The starting design is an 83-residue minibinder that rests two helices against an OmpA-like domain-containing protein from Myxococcota. Helix 1 runs along a target helix and its neighboring strands, while helix 3 meets loops and a short helical stretch.

Target sequence: MTKRWIGCALALTGLFAMACGGSESPPPQQAPPPQPVVQQAPPCAEQWVHMPMLITFPTSGTEIDSQNREILREMVRTAQARTDIRRVRVEGHTDTCGNELNNMMLSQNRAVAVMNELVMMGVPREMLETMGHGSTQPRANESCGQHQTLSEQSNRRVEFTLLVCR

Starting design: DDDDDDDEDKKFIFPLLVLGYKKNIEKVLKKVVKNKKKRKKMAKEILKDFKKDMKAALKTGDKDAVEDTIMKHYTAFDKAVLK

The two are predicted to dock like this:
Amino acid sequence: MTKRWIGCALALTGLFAMACGGSESPPPQQAPPPQPVVQQAPPCAEQWVHMPMLITFPTSGTEIDSQNREILREMVRTAQARTDIRRVRVEGHTDTCGNELNNMMLSQNRAVAVMNELVMMGVPREMLETMGHGSTQPRANESCGQHQTLSEQSNRRVEFTLLVCR
Amino acid sequence: DDDDDDDEDKKFIFPLLVLGYKKNIEKVLKKVVKNKKKRKKMAKEILKDFKKDMKAALKTGDKDAVEDTIMKHYTAFDKAVLK
């Protein structure tokens, strides 16, 4: 009695060929591969919301004065009522006067100063990112002669862009 | 309609834009207009116009309309108050 011919012949003639294309019952639903898939955030439509020119600065300034701090505090207070804000982009800008390299550094320093205030007010640092734009996005024309109009001050600013989950 | 449900961003943004403008004009008015009652009256009227235009701009959903409104009012303030 040769076990090769009897056992192998029966397995080859029927069930093995049909199993290649069959729709069998799914395997037991025991242990899906990555069981902690619930850690994924729910799907949402992300939307950027821009808040122009909330924080303004004097020439060459990076200090957060009491009026800017009050504006930032109010922003944090009102943002705490929302659960859909995922990120806050802090974007620094300068006027068009002076050296471009210095303006890039100044704009970044403004963004960092504002970010540090927001962290001190309880905003998680991981929600914040900073970007310096230098003088590349002016809002007003300037004469570089110490004019302090509101229009010219609008170039020296920090703006915010919020990533909102809908 | 979506007016009430989609106004959450407007409810957040509008008060902050008004606060920012209020703080900026009050700082300048304190230097230029010494009479406190006149200063408060001027600020109230200036803010009334800003609020009206900003509500209209935010209703459009156009980012450029909001920014244009801010710069329009800043320019008008400079022309009317600063020499």

None of these binders has been made or tested, so every structure and outcome is a prediction. Each step mutates the baseline, the best design so far.

## Step 1: Position 19

Helix 1's Leu19 lies against the target's Ile71 and Glu74. What does L19F do?

Result: The variant ranks worse. The ring keeps both partners and adds Glu70, while the binder's Leu16 loses the target's Leu54. These shifts don't clearly explain the drop.

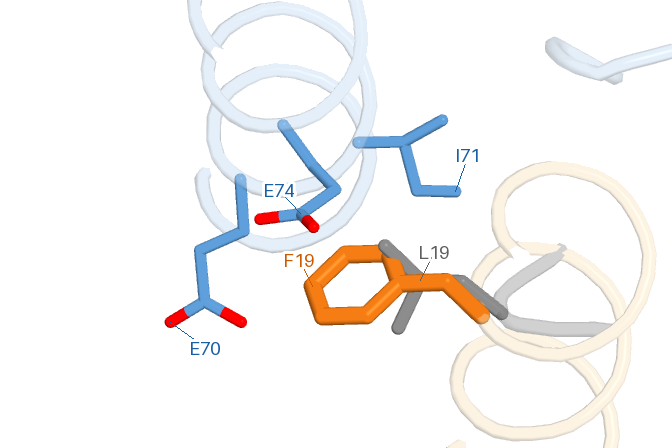
L19F beside Glu70, Ile71 and Glu74, with the old side chain gray, the new one orange and target residues blue. Each close-up shows one of several predicted models, with close polar atoms joined by dashes; the text goes by what most predictions agree on, which may be fewer bonds.

## Step 2: Both helices

Leu16 touches the target's Met51, Leu54, Glu74 and Met75; Asn24 grazes Thr56 and Leu150; Lys63 meets His50; and Tyr74 covers Leu150, Ser151 and Ser154. How does L16F+N24D+K63Q+Y74L fare?

Result: It is inferior by the score. Phe16 adds the target's Thr78, Asp24 hydrogen-bonds to Thr56 and Gln153, and Leu74 trades Ser154 for Met53. More contacts are evidently no guarantee.

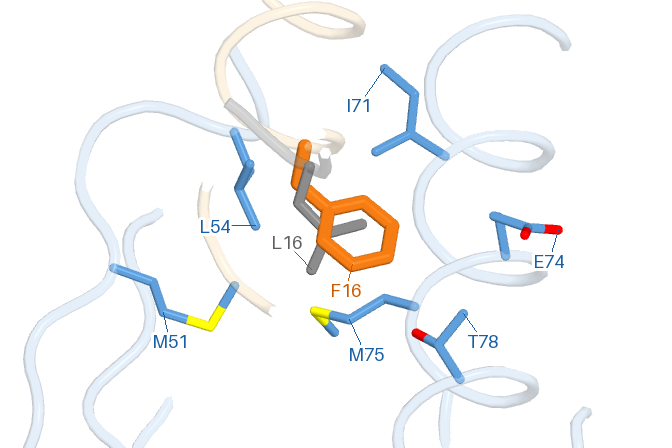
L16F among the target's Met51, Leu54, Glu74, Met75 and Thr78.

## Step 3: Positions 23, 74 and 82

Lys23 rests on the target's Gln67 and Ile71, Tyr74 on the Leu150 patch, and Leu82 on Thr149. What about K23R+Y74H+L82V?

Result: A weaker binder is expected. Arg23 gains a salt bridge to the target's Glu70, and His74 hydrogen-bonds to Leu150's backbone but leaves both serines. A polar ring may cover this patch poorly.

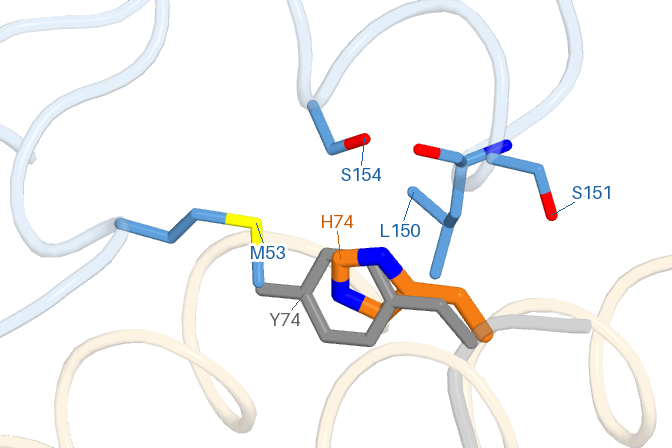
Y74H near the target's Leu150, Ser151 and Ser154.

## Step 4: Position 15

Pro15, in helix 1, has no steady target contact. Does P15H matter?

Result: It ranks better and becomes the baseline. His15 lies against the target's Glu74 and hydrogen-bonds to it. That bond probably helps, as may removing a proline, which tends to disrupt helices.

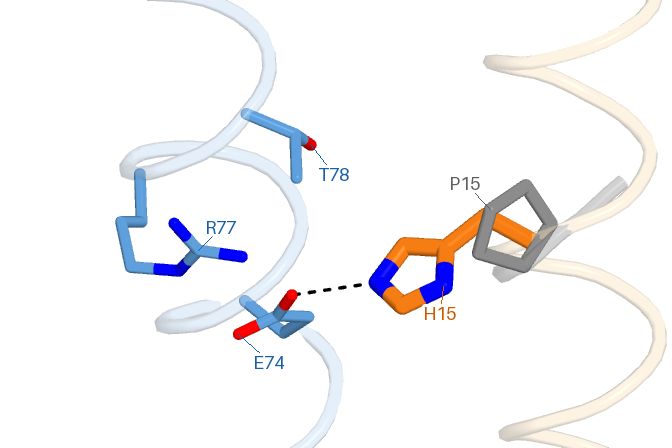
P15H near the target's Glu74, Arg77 and Thr78.

## Step 5: Positions 19, 67 and 78

Leu19 touches the target's Ile71 and Glu74, Glu67 pairs with Arg139, and Asp78 hydrogen-bonds to Ser151 and the backbone at 150–151. Where does L19Y+E67T+D78P land?

Result: It ranks far worse. Tyr19 keeps the same partners, but Thr67 loses the salt bridge and Pro78 the hydrogen bonds. Those losses, plus a proline in helix 3, are plausible causes.

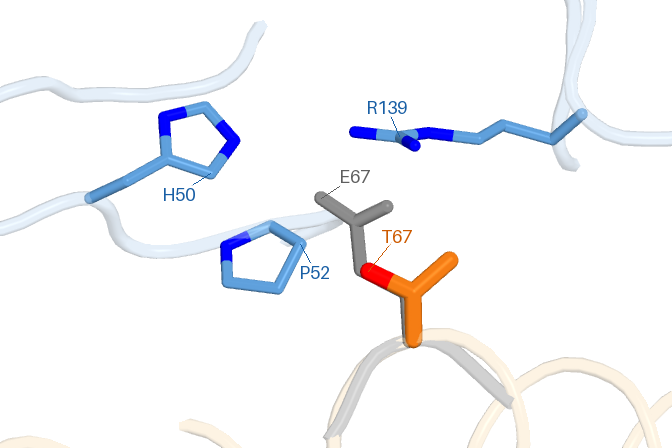
E67T near the target's Pro52 and Arg139.

## Step 6: Positions 9, 12 and 74

Asp9 forms salt bridges with the target's Arg82 and Arg166, Phe12 nestles among Met51, Thr78, Ala79 and Leu162, and Tyr74 covers the Leu150 patch. What follows from D9P+F12L+Y74F?

Result: The design is expected to be a much weaker binder. Phe74 preserves its contacts, but Pro9 forfeits both bridges and Leu12 reaches only the target's Thr78. The damage likely lies in helix 1.

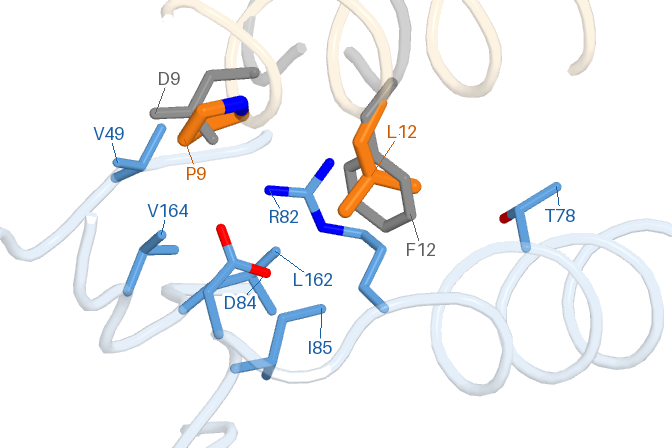
F12L and D9P near the target's Thr78, Arg82 and Leu162.

## Step 7: Surface and interface

Asp6 and Lys30 have no steady target contacts. Leu19 still meets the target's Ile71 and Glu74, and Tyr74 the Leu150 patch. How does D6E+L19F+K30S+Y74L compare?

Result: It is superior by the score, and all four mutations carry forward. Glu6 and Ser30 stay clear of the target, Phe19 keeps both partners, and Leu74 drops Ser154. The contacts leave the gain unexplained. L19F and Y74L both appeared in losing variants, so context may matter.

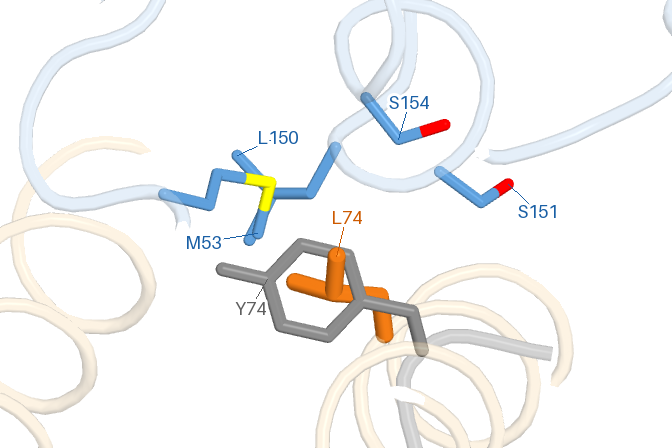
Y74L beside the target's Leu150, Ser151 and Ser154.

## Step 8: Position 19 again

Phe19 now sits on the target's Ile71 and Glu74. What happens with F19K?

Result: The variant ranks worse. Lys19 touches only the target's Glu74, without forming a salt bridge. Losing hydrophobic cover over Ile71 is the likely cost.

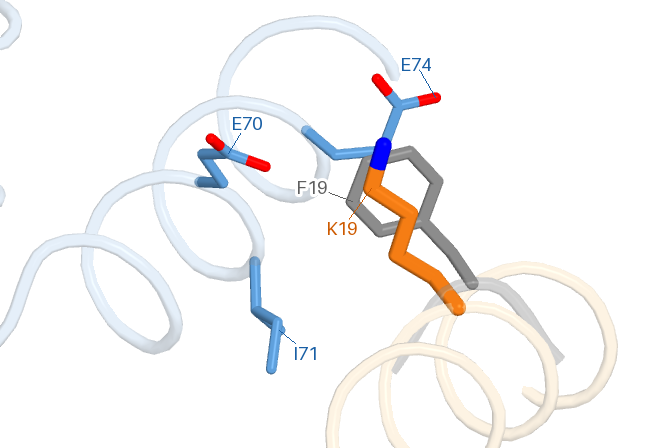
F19K near the target's Glu70, Ile71 and Glu74.

## Step 9: Three acids and a ring

Glu8 grazes the target's Arg82, Asp9 pairs with Arg82 and Arg166, Glu67 lies by Arg139 and Glu159, and Phe77 touches Leu150. How does E8D+D9S+E67F+F77L do?

Result: By the score, it is far inferior. Phe67 adds the target's Pro52 and Leu77 retains Leu150, but Ser9 replaces two salt bridges with hydrogen bonding to Arg82. Removing acids from beside the target's arginines may be responsible.

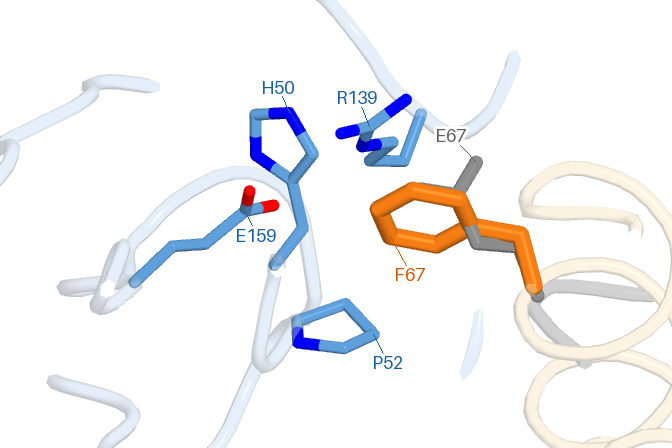
E67F among the target's Pro52, Arg139 and Glu159.

## Step 10: Along helix 1

Glu8 only brushes the target's Arg82, as Gly20 does Ile71, while Lys27 pairs with Asp65 and touches Gln67. What does E8R+G20A+K27R bring?

Result: A stronger binder is expected, and this becomes the baseline. Arg8 pairs with the target's Asp84, despite two nearby arginines. Ala20 fits against Leu54 and Ile71. Arg27 keeps its partners, adding Pro58 and a hydrogen bond to Asn68. Any of these could contribute, as could alanine's preference for helices.

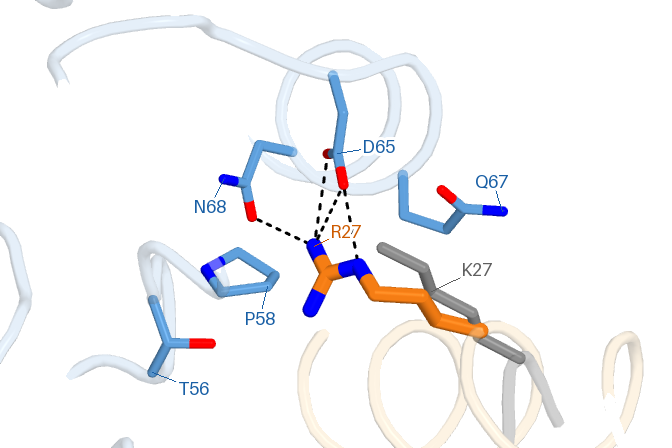
K27R near the target's Pro58, Asp65, Gln67 and Asn68.

## Step 11: Positions 5, 15, 27 and 35

Asp5 touches the target's Arg166, His15 bonds to Glu74, Arg27 engages the Asp65 region, and loop residue Asn35 has no steady partner. Does D5G+H15K+R27K+N35D shift the ranking?

Result: It ranks about the same, so the baseline stays. Lys15 forms a salt bridge with the target's Glu74, and Lys27 keeps Asp65 but loses Pro58 and Asn68. Both lysines seem workable, though effects could cancel.

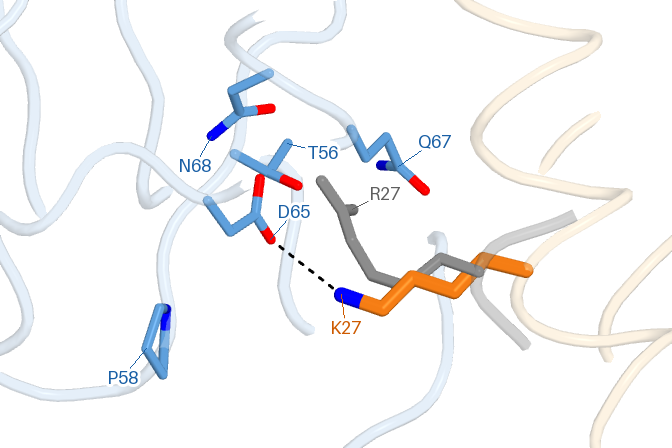
R27K near the target's Asp65, Gln67 and Asn68.

## Step 12: Positions 5, 19 and 27

Asp5 meets the target's Arg166, Phe19 spans Glu70, Ile71 and Glu74, and Arg27 pairs with Asp65. What comes of D5L+F19N+R27I?

Result: This combination ranks worse. Leu5 moves to the target's Val49, Asn19 retains only Glu74, and Ile27 only Gln67. Uncovering Ile71, as in step 8, and losing the salt bridge may both hurt.

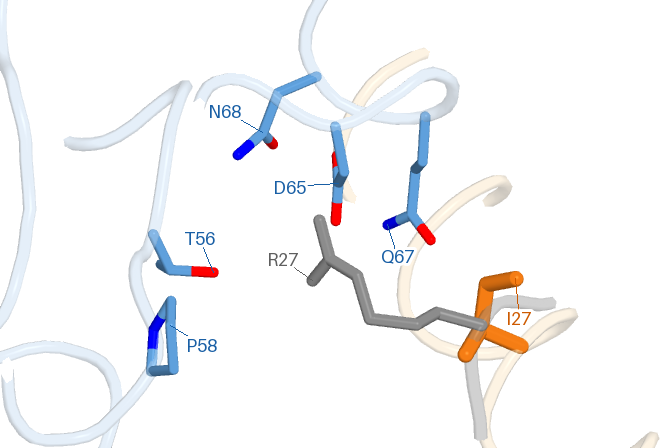
R27I near the target's Asp65 and Gln67.

## Step 13: Around target residues 49–52

Ile13 skims this stretch, Leu16 contacts the target's Met51, Glu74 and Met75, Lys63 touches His50, and Ile70 meets Arg139. How does I13V+L16R+K63P+I70V fare?

Result: It ranks far worse, and no reliable binding arrangement emerges, so new contacts can't be read. A charge against two methionines and a proline in helix 3 are both suspects.

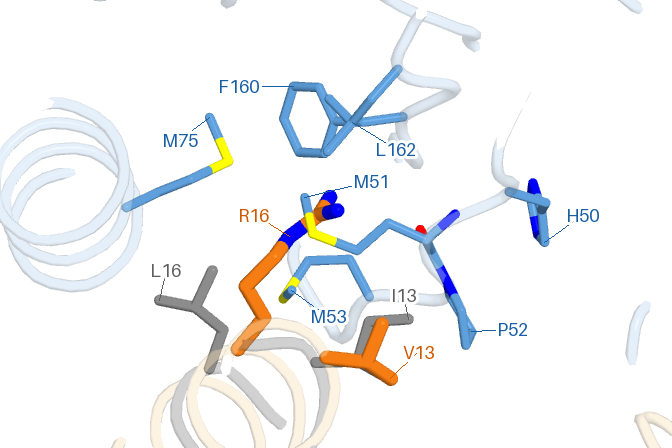
L16R and I13V near the target's Met51, Pro52 and Met75, with the variant overlaid on the baseline's pose.

## Step 14: Position 8

Arg8 pairs with the target's Asp84 but sits near Arg82 and Arg166. What does R8Q change?

Result: The ranking is essentially unchanged, and Arg8 stays. Gln8 still touches the target's Arg82, shedding both the salt bridge and the repulsion, which may have offset each other.

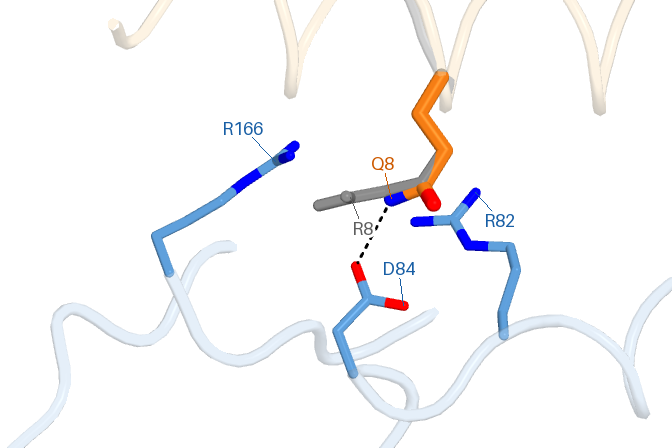
R8Q near the target's Arg82, Asp84 and Arg166.

## Step 15: Larger rings and a methionine

Phe12 occupies the pocket by the target's Met51, His15 bonds to Glu74, Leu17 touches Pro52, and Arg27 pairs with Asp65. What about F12W+H15Y+L17W+R27M?

Result: It is expected to be a weaker binder. Trp12 and Trp17 add hydrogen bonds to the target's Thr78 and Pro52 backbone, respectively, and Tyr15 keeps Glu74. Met27, however, loses the salt bridge. That loss or crowding by the rings could be the cause.

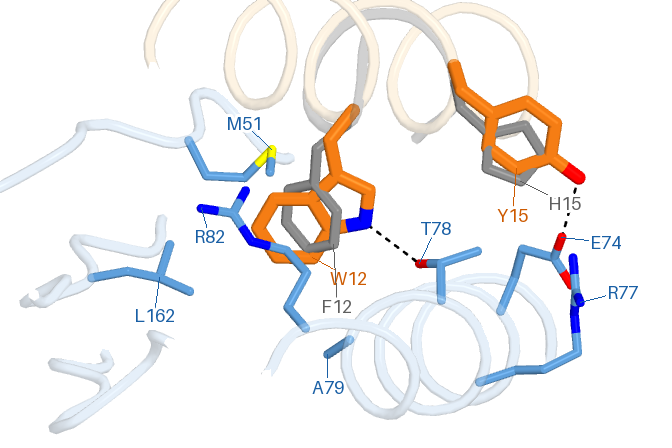
F12W and H15Y near the target's Met51, Glu74, Thr78 and Arg82.

## What this target wants

The best design comes from step 10 and carries D6E+E8R+P15H+L19F+G20A+K27R+K30S+Y74L. It ranks far better than the start, with a confidently predicted interface.

Final design: DDDDDEDRDKKFIFHLLVFAYKKNIERVLSKVVKNKKKRKKMAKEILKDFKKDMKAALKTGDKDAVEDTIMKHLTAFDKAVLK

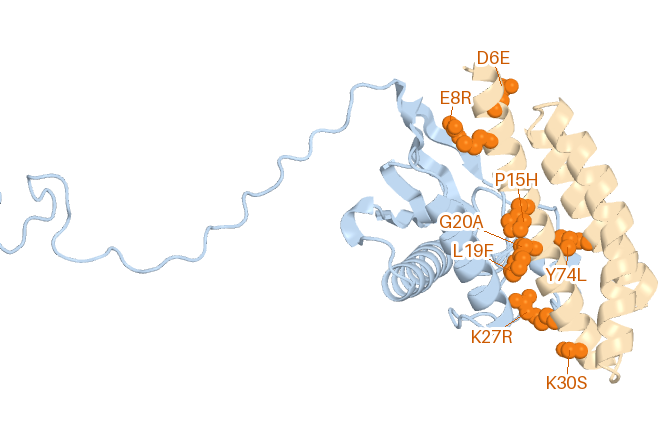
The final complex, with the target pale blue, the binder pale orange and mutated side chains as orange spheres.

The predictions favor a hydrophobic face on helix 1: Phe12 in the pocket around the target's Met51 and Leu162, Leu16 against Met51 and Met75, and a nonpolar residue at 19 covering Ile71, with small Ala20 alongside. On helix 3, the binder's Leu74 and Phe77 cover the target's Leu150.

Around that core, they favor complementary polar groups. The binder's Asp9 faces the target's Arg82 and Arg166, Glu67 faces Arg139, and Asp78 bonds to Ser151 and the adjoining backbone. Binder position 15 suits a partner for the target's Glu74, such as histidine, and 27 suits arginine or lysine for Asp65. Position 8 accepts arginine or glutamine.

The predictions argue against prolines in the contact helices, polar residues at 19, a charge at 16, a smaller side chain at 12, and removing the charges at 9, 27, 67 or 78. Most of these warnings rest on combined mutations, so they point to likely causes rather than isolated effects.